Working a nanobody interface on an Actinosynnema DUF306 domain

At the center of this problem is an arginine. It sits on a helix of the target, a DUF306 domain-containing protein from Actinosynnema, and it holds out a positive charge that any binder resting here must deal with. The binder is a nanobody, which reaches its target mainly through three variable loops, CDR1, CDR2 and CDR3. Structures and binding outcomes alike are computed from modelled interfaces; nothing here was measured.

Target sequence: MPRPAAMTRLLLLAFLLTACGHAPASEPPPPRGAFTATAATSQGEPRPFAPGTEVRATFTDDGRLVVHGGCNTLSGQVDAGGGELTLTEPSTTEMACDDPRTEQDRFLTALLTATPTWRLDGDTLHLTTQDAGLTLTRD
Starting nanobody: EVQLQASGGGLVQAGGSLRLSCAASRSIPRNWLMGWYRQAPGKQRELVASIISTGFTNYPDSVKGRFAISRDNAENTVYLQMNSLKPEDTAVYYCNTYSLAEGNFWGQGTQVTVSS

A model of the two together, with the target as the first chain:
Amino acid sequence: MPRPAAMTRLLLLAFLLTACGHAPASEPPPPRGAFTATAATSQGEPRPFAPGTEVRATFTDDGRLVVHGGCNTLSGQVDAGGGELTLTEPSTTEMACDDPRTEQDRFLTALLTATPTWRLDGDTLHLTTQDAGLTLTRD
Amino acid sequence: EVQLQASGGGLVQAGGSLRLSCAASRSIPRNWLMGWYRQAPGKQRELVASIISTGFTNYPDSVKGRFAISRDNAENTVYLQMNSLKPEDTAVYYCNTYSLAEGNFWGQGTQVTVSS
């Protein structure tokens, strides 16, 4: 009685650990447009703005950040990836001003070049380092 | 506290060079701003060079291409190389460091005088 040999199918259960690579989830879009500062902090305490000044920050369509600090303007290319603002090739204008406005320029330069974390909650932009913060509202 | 000592000023002919040094009493954290300022009689103090932790530098147009700031973290020292000096560069030069947490620390000034 001829019967063909049963071909034992070896079921190789290859556990393909498919890396469930979800594309990185949609990060919030980077800040765009113009903002006016409403509060600053240093060491967790309120830091007043220099009298008679307005601090404005503009995130331009070509990827620049331009900050008017009340005396001088700080600008540079900015990358907002990973929840951090990285300002490269920063430059400032060189007007001489009184001490309060000069100190404000120094604070803004130090904050913006320290790679602050950012969060945009509706129209409110928060920039934060361990030592300082700046809160801005969209114009 | 940080104490800063500026040195290297003096009298120099127009077109000459000077190198200023600023020695710090201790290590300056890398995330602090460092810079040089100058003040001529009757004028406000003005920035002439700054450097941040990543090595980026900033200069006003009046000195750009002639002055160079550098930082030596191992020696806790900041330098200002001044080339092609002009009589308009005559001033007292101050070094400075700034932090978000502690604010400014100023050095004693060093006089630079450029004769025509």

Residues are counted straight along each chain, not by an antibody numbering scheme. The arginine is the target's R106. In the starting model, the binder's Y37, N96 and N104 all hydrogen-bond to it, and the binder's Y98 lies against it and its helix neighbors F107 and A110. The binder's L100 sits among the target's F107, A110, L111 and A132, while L33 meets T109 and A110. CDR2 covers another patch, with I52, F56 and N58 near the target's P90, T92 and T113. Each round mutates the parent, meaning the best design so far, and a design predicted to beat the parent replaces it.

1. Q: If we introduced N104D, in CDR3, should we expect the binder to improve?
A: Yes, a large improvement is expected, and D104 is carried forward in the new parent. N104 hydrogen-bonds to the target's E103 and R106. D104 instead forms a salt bridge with R106, though its negative charge also lies close to the like charge of E103. The likely reason is that pairing opposite charges at R106 outweighs the repulsion from E103.

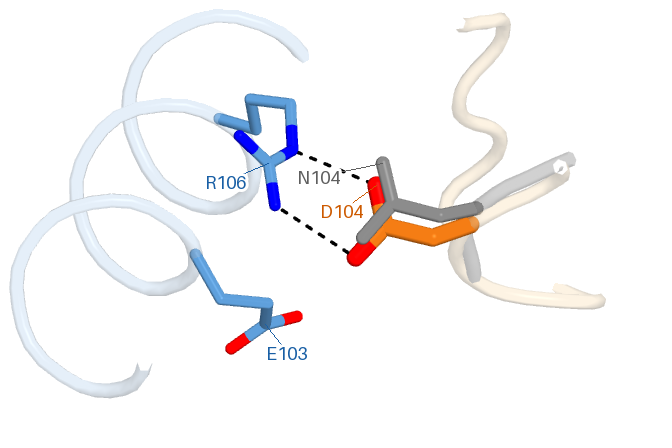
Close-up of N104D, with the old side chain in gray, the new one in orange and the target's E103 and R106 in blue. The close-ups each come from a single predicted structure, whose polar contacts are dashed; a bond that most other predictions lack is treated as absent in the text.

2. Q: Rate Y98N, in CDR3, as positive, negative, or null for affinity.
A: Strongly negative, most likely, so the parent stays. Y98 hydrogen-bonds to the target's E103 and packs against E103, R106, F107 and A110. For N98 the model finds no dependable placement. Asparagine is polar but small and has no ring, so it probably cannot cover the same stretch of helix.

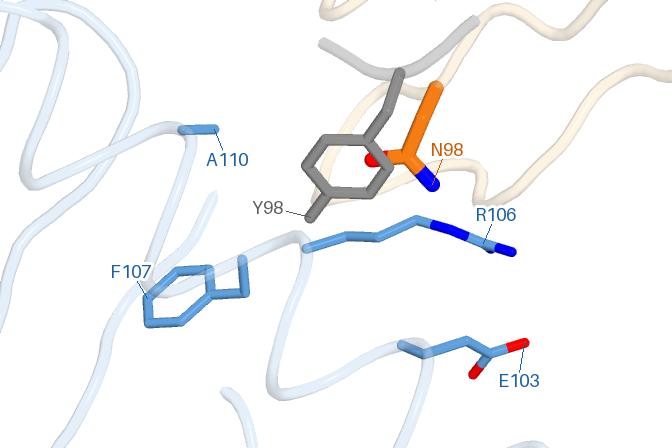
Close-up of Y98N beside the target's E103, R106, F107 and A110.

3. Q: Which direction does binding move with T54N, in CDR2?
A: Nowhere; it is predicted to stay about flat, and the parent is kept. T54 has no steady contact with the target, and N54 only grazes the target's L87. Swapping one small polar side chain for another at the rim of the interface presumably changes little.

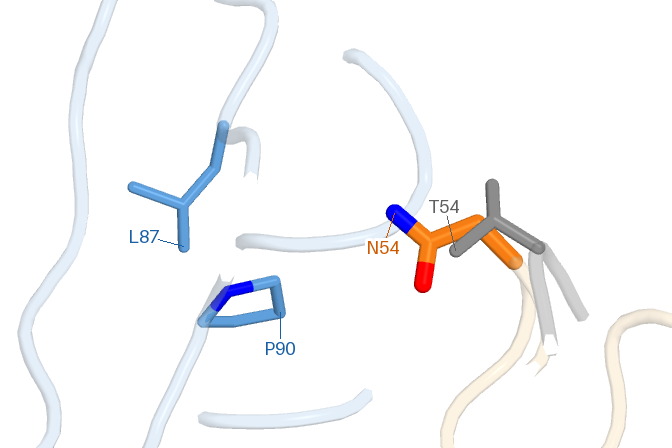
Close-up of T54N near the target's L87 and P90.

4. Q: If we introduced Y98G, A101I and D104M together, all in CDR3, should we expect the binder to improve?
A: No, expect a steep decline; the parent is unchanged. Y98 supplies the hydrogen bond to the target's E103 and the packing along its helix, A101 touches the target's D131, and D104 holds the salt bridge with R106. None of the three replacements is placed with confidence. Glycine has no side chain to pack and methionine has no charge to offer R106, which may both matter, but the round cannot divide the blame.

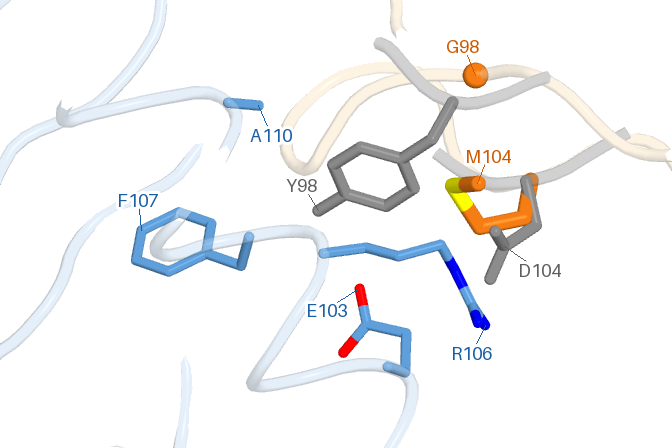
Close-up of Y98G and D104M, laid onto the earlier design's pose, with the target's E103, R106, F107 and A110.

5. Q: Rate L33I, I52L and N58R, made together in CDR1 and CDR2, as positive, negative, or null for affinity.
A: Strongly negative, most likely, and the parent stands. L33 packs on the target's R106, T109 and A110; I33 keeps only the last two. I52 touches P90 and T113; L52 keeps only T113. N58 hydrogen-bonds to T92 and packs on S91 and T92, whereas R58 merely packs on T92. Each change thins the contacts, which fits the forecast, but which one costs most is not shown.

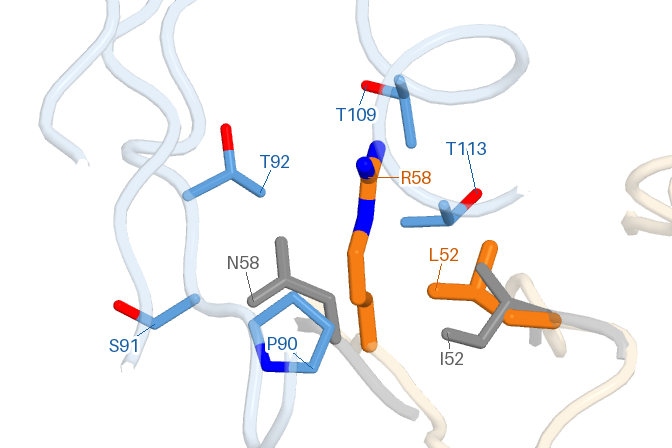
Close-up of N58R and I52L near the target's P90, S91, T92, T109 and T113.

6. Q: Which direction does binding move with L100I, in CDR3?
A: Downward, and steeply, by prediction; the parent is kept. L100 packs on the target's F107, A110, L111 and A132, and its backbone hydrogen-bonds to S42. I100 keeps all of that and adds contacts with S42 and D131, while the neighboring A101 loses its touch on D131. The contacts do not explain so large a drop. The two side chains are equally greasy and differ only in shape, so fit may be the issue.

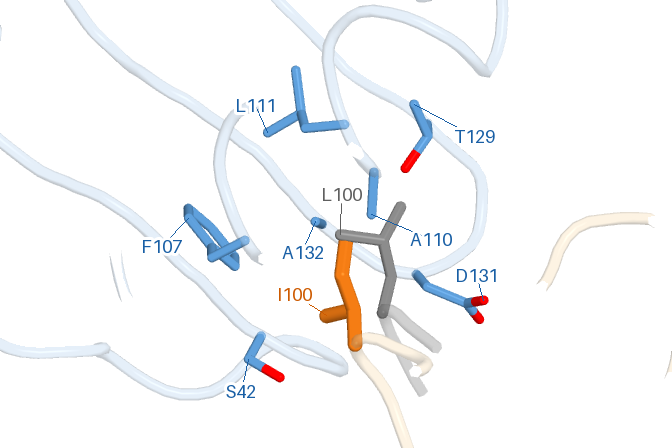
Close-up of L100I among the target's S42, F107, A110, L111, T129, D131 and A132.

7. Q: If we introduced N96I, in CDR3, should we expect the binder to improve?
A: No, expect a decline, and the parent remains. N96 makes only light contact with the target's R106, while I96 packs against it more fully. Elsewhere, L33 loses R106 and Y98 loses its packing on E103, though Y37 gains T102. A greasy side chain has nothing polar to offer a charged arginine, which may be why the extra packing does not pay.

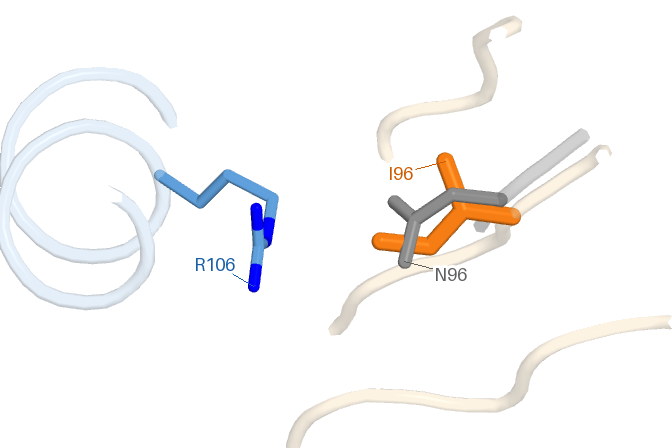
Close-up of N96I beside the target's R106.

8. Q: Rate F56G, L100P and D104W, made together in CDR2 and CDR3, as positive, negative, or null for affinity.
A: Strongly negative, most likely, so the parent holds. F56 packs on the target's E89 and P90, L100 fills the greasy patch around F107 and L111, and D104 pairs with R106. None of the replacements settles into a reliable position. The set gives up an aromatic ring, a greasy side chain and a negative charge at once, a plausible cause of the loss, though no single mutation can be singled out.

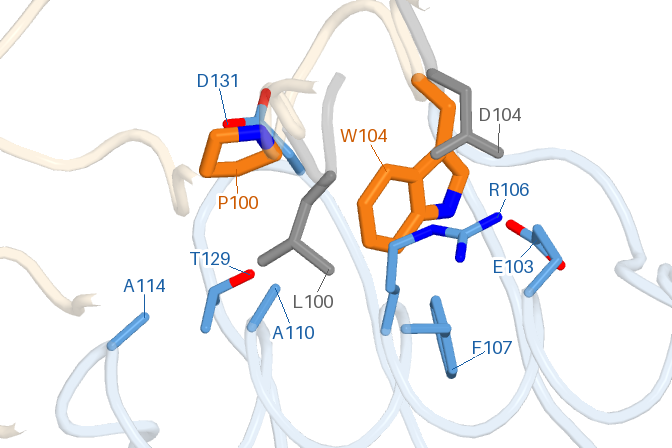
Close-up of L100P and D104W, laid onto the earlier design's pose, with the target's E103, R106, F107, A110, A114, T129 and D131.

9. Q: Which direction does binding move with F56S, L100H and D104E together, in CDR2 and CDR3?
A: Downward, and far, by prediction; the parent does not change. The same three positions lose their modelled contacts: F56 with the target's E89 and P90, L100 with its greasy patch and S42, and D104 with R106. The new side chains have no trustworthy pose. Glutamate keeps the negative charge, so the polar serine and histidine, replacing greasy residues, are the likelier trouble, but this is not isolated.

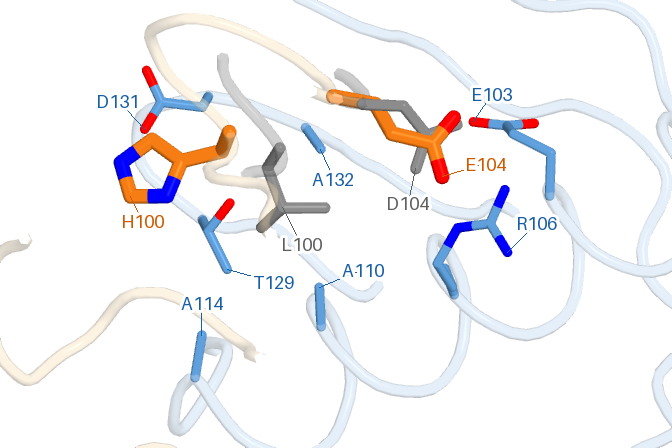
Close-up of L100H and D104E, laid onto the earlier design's pose, with the target's E103, R106, A110, A114, T129, D131 and A132.

10. Q: If we introduced S53G, Y98R and D104E together, in CDR2 and CDR3, should we expect the binder to improve?
A: No, expect a marked decline; the parent carries on. S53 only brushes the target's T113, so it has little to lose. Y98 has its hydrogen bond to E103 and its packing on the helix, and D104 has its salt bridge with R106. All three new residues lack a confident placement. R98 would bring a positive charge near the positive R106, a possible source of repulsion, though the mutations came as a group.

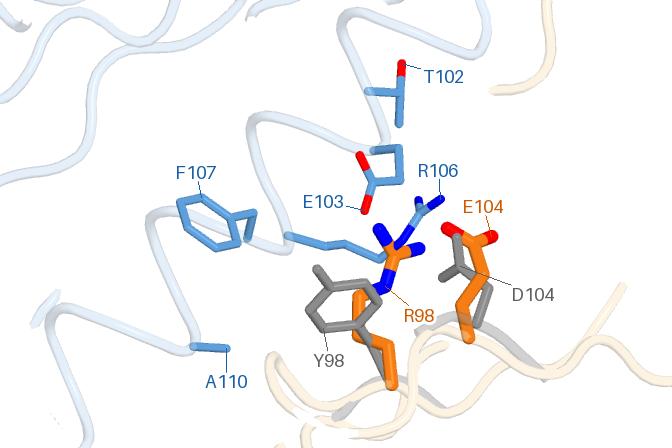
Close-up of Y98R and D104E, laid onto the earlier design's pose, with the target's T102, E103, R106, F107 and A110.

11. Q: Rate L33I, in CDR1, as positive, negative, or null for affinity.
A: Strongly negative, most likely, and the parent is retained. L33 packs on the target's R106, T109 and A110, and I33 gives up R106. Nearby, I52 loses P90 and N58 loses its hydrogen bond to the backbone of T92. Leucine and isoleucine match in size and greasiness, so a difference in shape is the probable cause. Seen alone, this mutation could account for much of the fall in round 5.

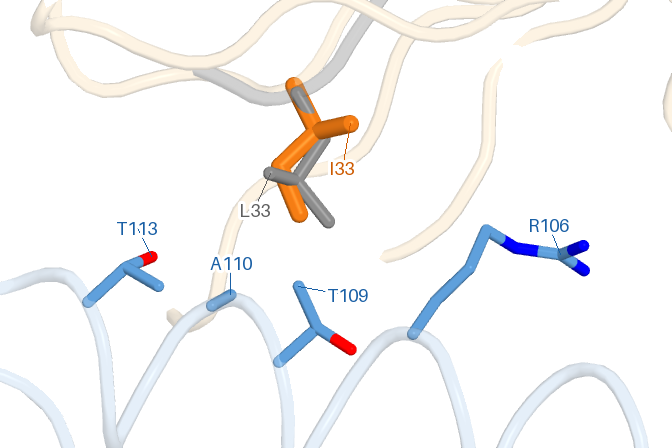
Close-up of L33I near the target's R106, T109, A110 and T113.

12. Q: Which direction does binding move with P29S, L33N and I52L together, in CDR1 and CDR2?
A: Upward, by prediction, and all three mutations join D104 in the new parent. Neither P29 nor S29 has a steady contact with the target. N33 only skims T109 and A110, where L33 packed on them and on R106. L52 gives up P90 but gains T109 while keeping T113. The contacts do not clearly explain the gain; a smaller, polar residue may suit the threonine at 109, and the credit stays shared.

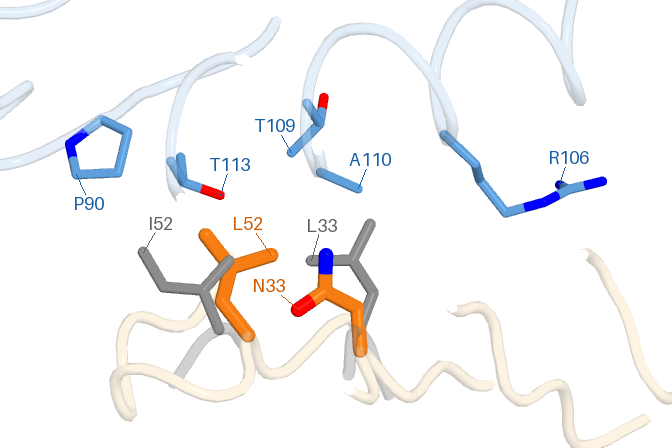
Close-up of I52L and L33N near the target's P90, R106, T109, A110 and T113.

13. Q: If we introduced Y98I, in CDR3, should we expect the binder to improve?
A: No, expect a severe decline; the parent stays in place. Y98 hydrogen-bonds to the target's E103 and packs on R106, F107 and A110, while I98 finds no stable position in the model. Isoleucine is greasy but lacks both the ring and the hydroxyl, so greasiness alone is probably not enough here.

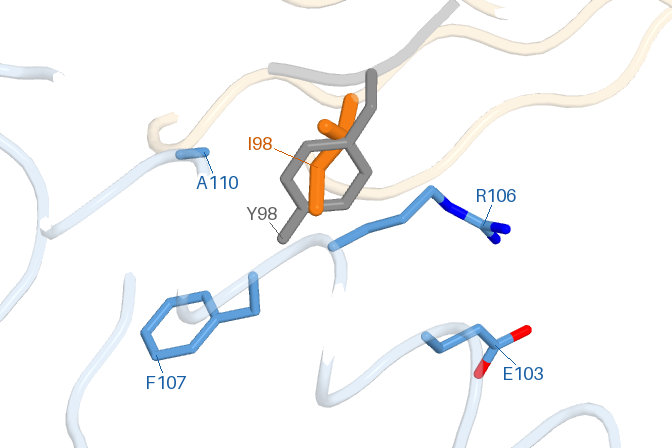
Close-up of Y98I beside the target's E103, R106, F107 and A110.

14. Q: Rate N96D, Y98F and D104N, made together in CDR3, as positive, negative, or null for affinity.
A: Strongly negative, most likely, and the parent is not replaced. D96 gains a salt bridge with the target's R106, where N96 had only grazed it. F98 keeps the packing on R106, F107 and A110 but loses the hydrogen bond to E103. N104 loses the salt bridge with R106 and barely meets it. Moving the negative charge from 104 to 96 apparently does not compensate, and round 1 already favored D104 over N104, but the share owed to F98 is unknown.

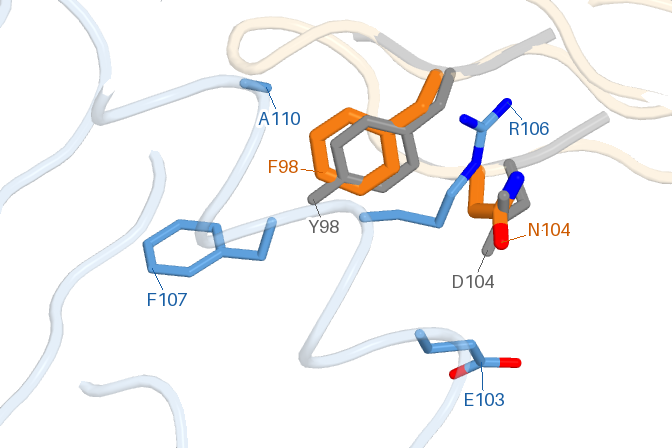
Close-up of Y98F and D104N beside the target's E103, R106, F107 and A110.

15. Q: Which direction does binding move with N33W, in CDR1?
A: Downward, and sharply, by prediction; the parent keeps N33. That asparagine lightly touches the target's T109 and A110, and W33 has no convincing pose at all. Tryptophan is far larger, so it may simply not fit between the binder and this helix.

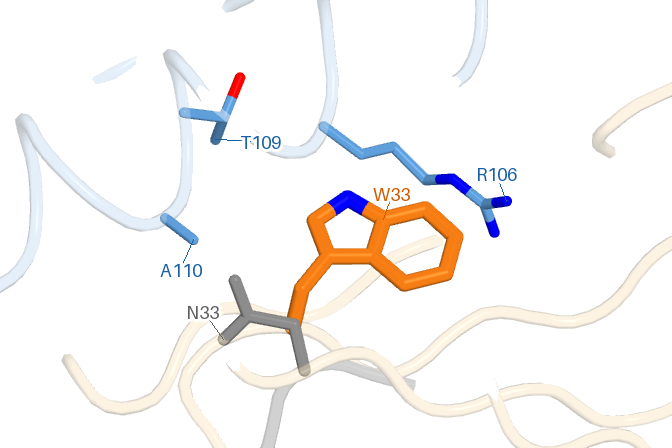
Close-up of N33W near the target's R106, T109 and A110.

16. Q: If we introduced T54Y, in CDR2, should we expect the binder to improve?
A: No, expect a heavy decline, and the parent is left alone. T54 skims the target's T113, and so does Y54, so the contacts offer no explanation. Tyrosine is much bulkier than threonine or the asparagine of round 3, and that bulk may be poorly tolerated.

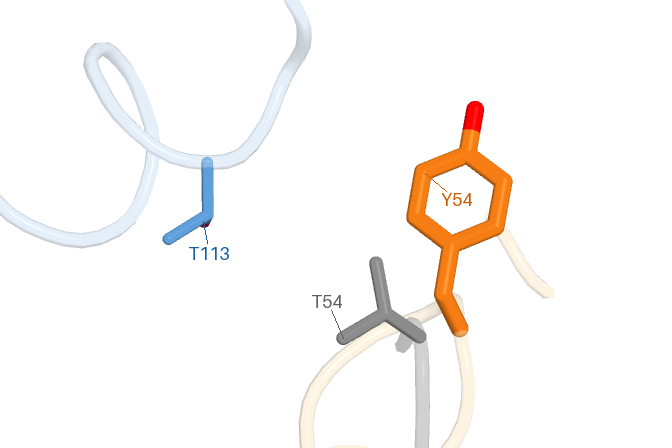
Close-up of T54Y near the target's T113.

17. Q: Rate L52F, Y98F and L100P, made together in CDR2 and CDR3, as positive, negative, or null for affinity.
A: Strongly negative, most likely; the parent survives. L52 packs on the target's T109 and T113, Y98 bonds to E103 and covers the helix, and L100 packs on F107, A110, L111 and A132. None of the new residues is modelled with confidence. Proline is smaller than leucine and would fill the greasy patch less well, one possible cause among three.

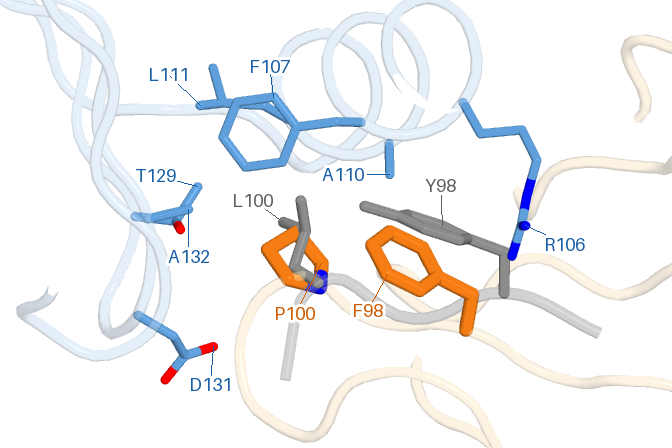
Close-up of L100P and Y98F with the target's R106, F107, A110, L111, T129, D131 and A132.

18. Q: Which direction does binding move with Y98Q, in CDR3?
A: Downward, and by a wide margin, on prediction; the parent is kept. The hydrogen bond to the target's E103 and the packing on R106, F107 and A110 are both without a confident successor in Q98. Glutamine is polar but not aromatic, so polarity alone seems not to replace tyrosine.

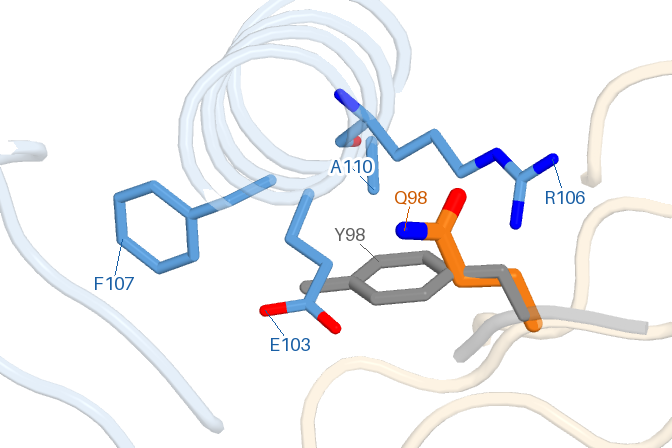
Close-up of Y98Q beside the target's E103, R106, F107 and A110.

The best design overall is therefore the parent set in round 12, which carries P29S, L33N, I52L and N104D and is predicted to bind far better than the starting nanobody.

Final nanobody: EVQLQASGGGLVQAGGSLRLSCAASRSISRNWNMGWYRQAPGKQRELVASILSTGFTNYPDSVKGRFAISRDNAENTVYLQMNSLKPEDTAVYYCNTYSLAEGDFWGQGTQVTVSS

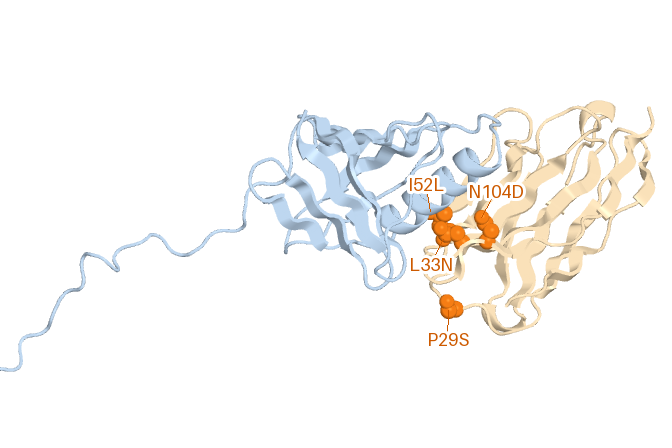
The whole final complex, with the target pale blue, the binder pale orange and the side chains that differ from the start shown as orange spheres.

What does this target want from a binder? The predictions favor a negative charge facing R106, and aspartate at binder position 104 is the clearest case, since N104D was tested alone. Position 98 wants tyrosine, whose ring covers R106, F107 and A110 while it hydrogen-bonds to E103. Asparagine, isoleucine and glutamine each fail there alone, and phenylalanine was tried only in company. Position 100 wants leucine against F107, A110, L111 and A132; even isoleucine is predicted to cost a lot.

Around these, the predictions favor keeping asparagine at 96 over isoleucine. At 33 they disfavor isoleucine and tryptophan, while asparagine belongs to the winning set, with credit shared among S29, N33 and L52. Position 54 tolerates a small polar residue but not tyrosine. F56 against E89 and P90, and N58 bonded to T92, look worth keeping, though their replacements were never tested alone. What to avoid, then, is losing the charge at 104, the aromatic ring at 98 or the leucine at 100, and adding bulk at 33 or 54.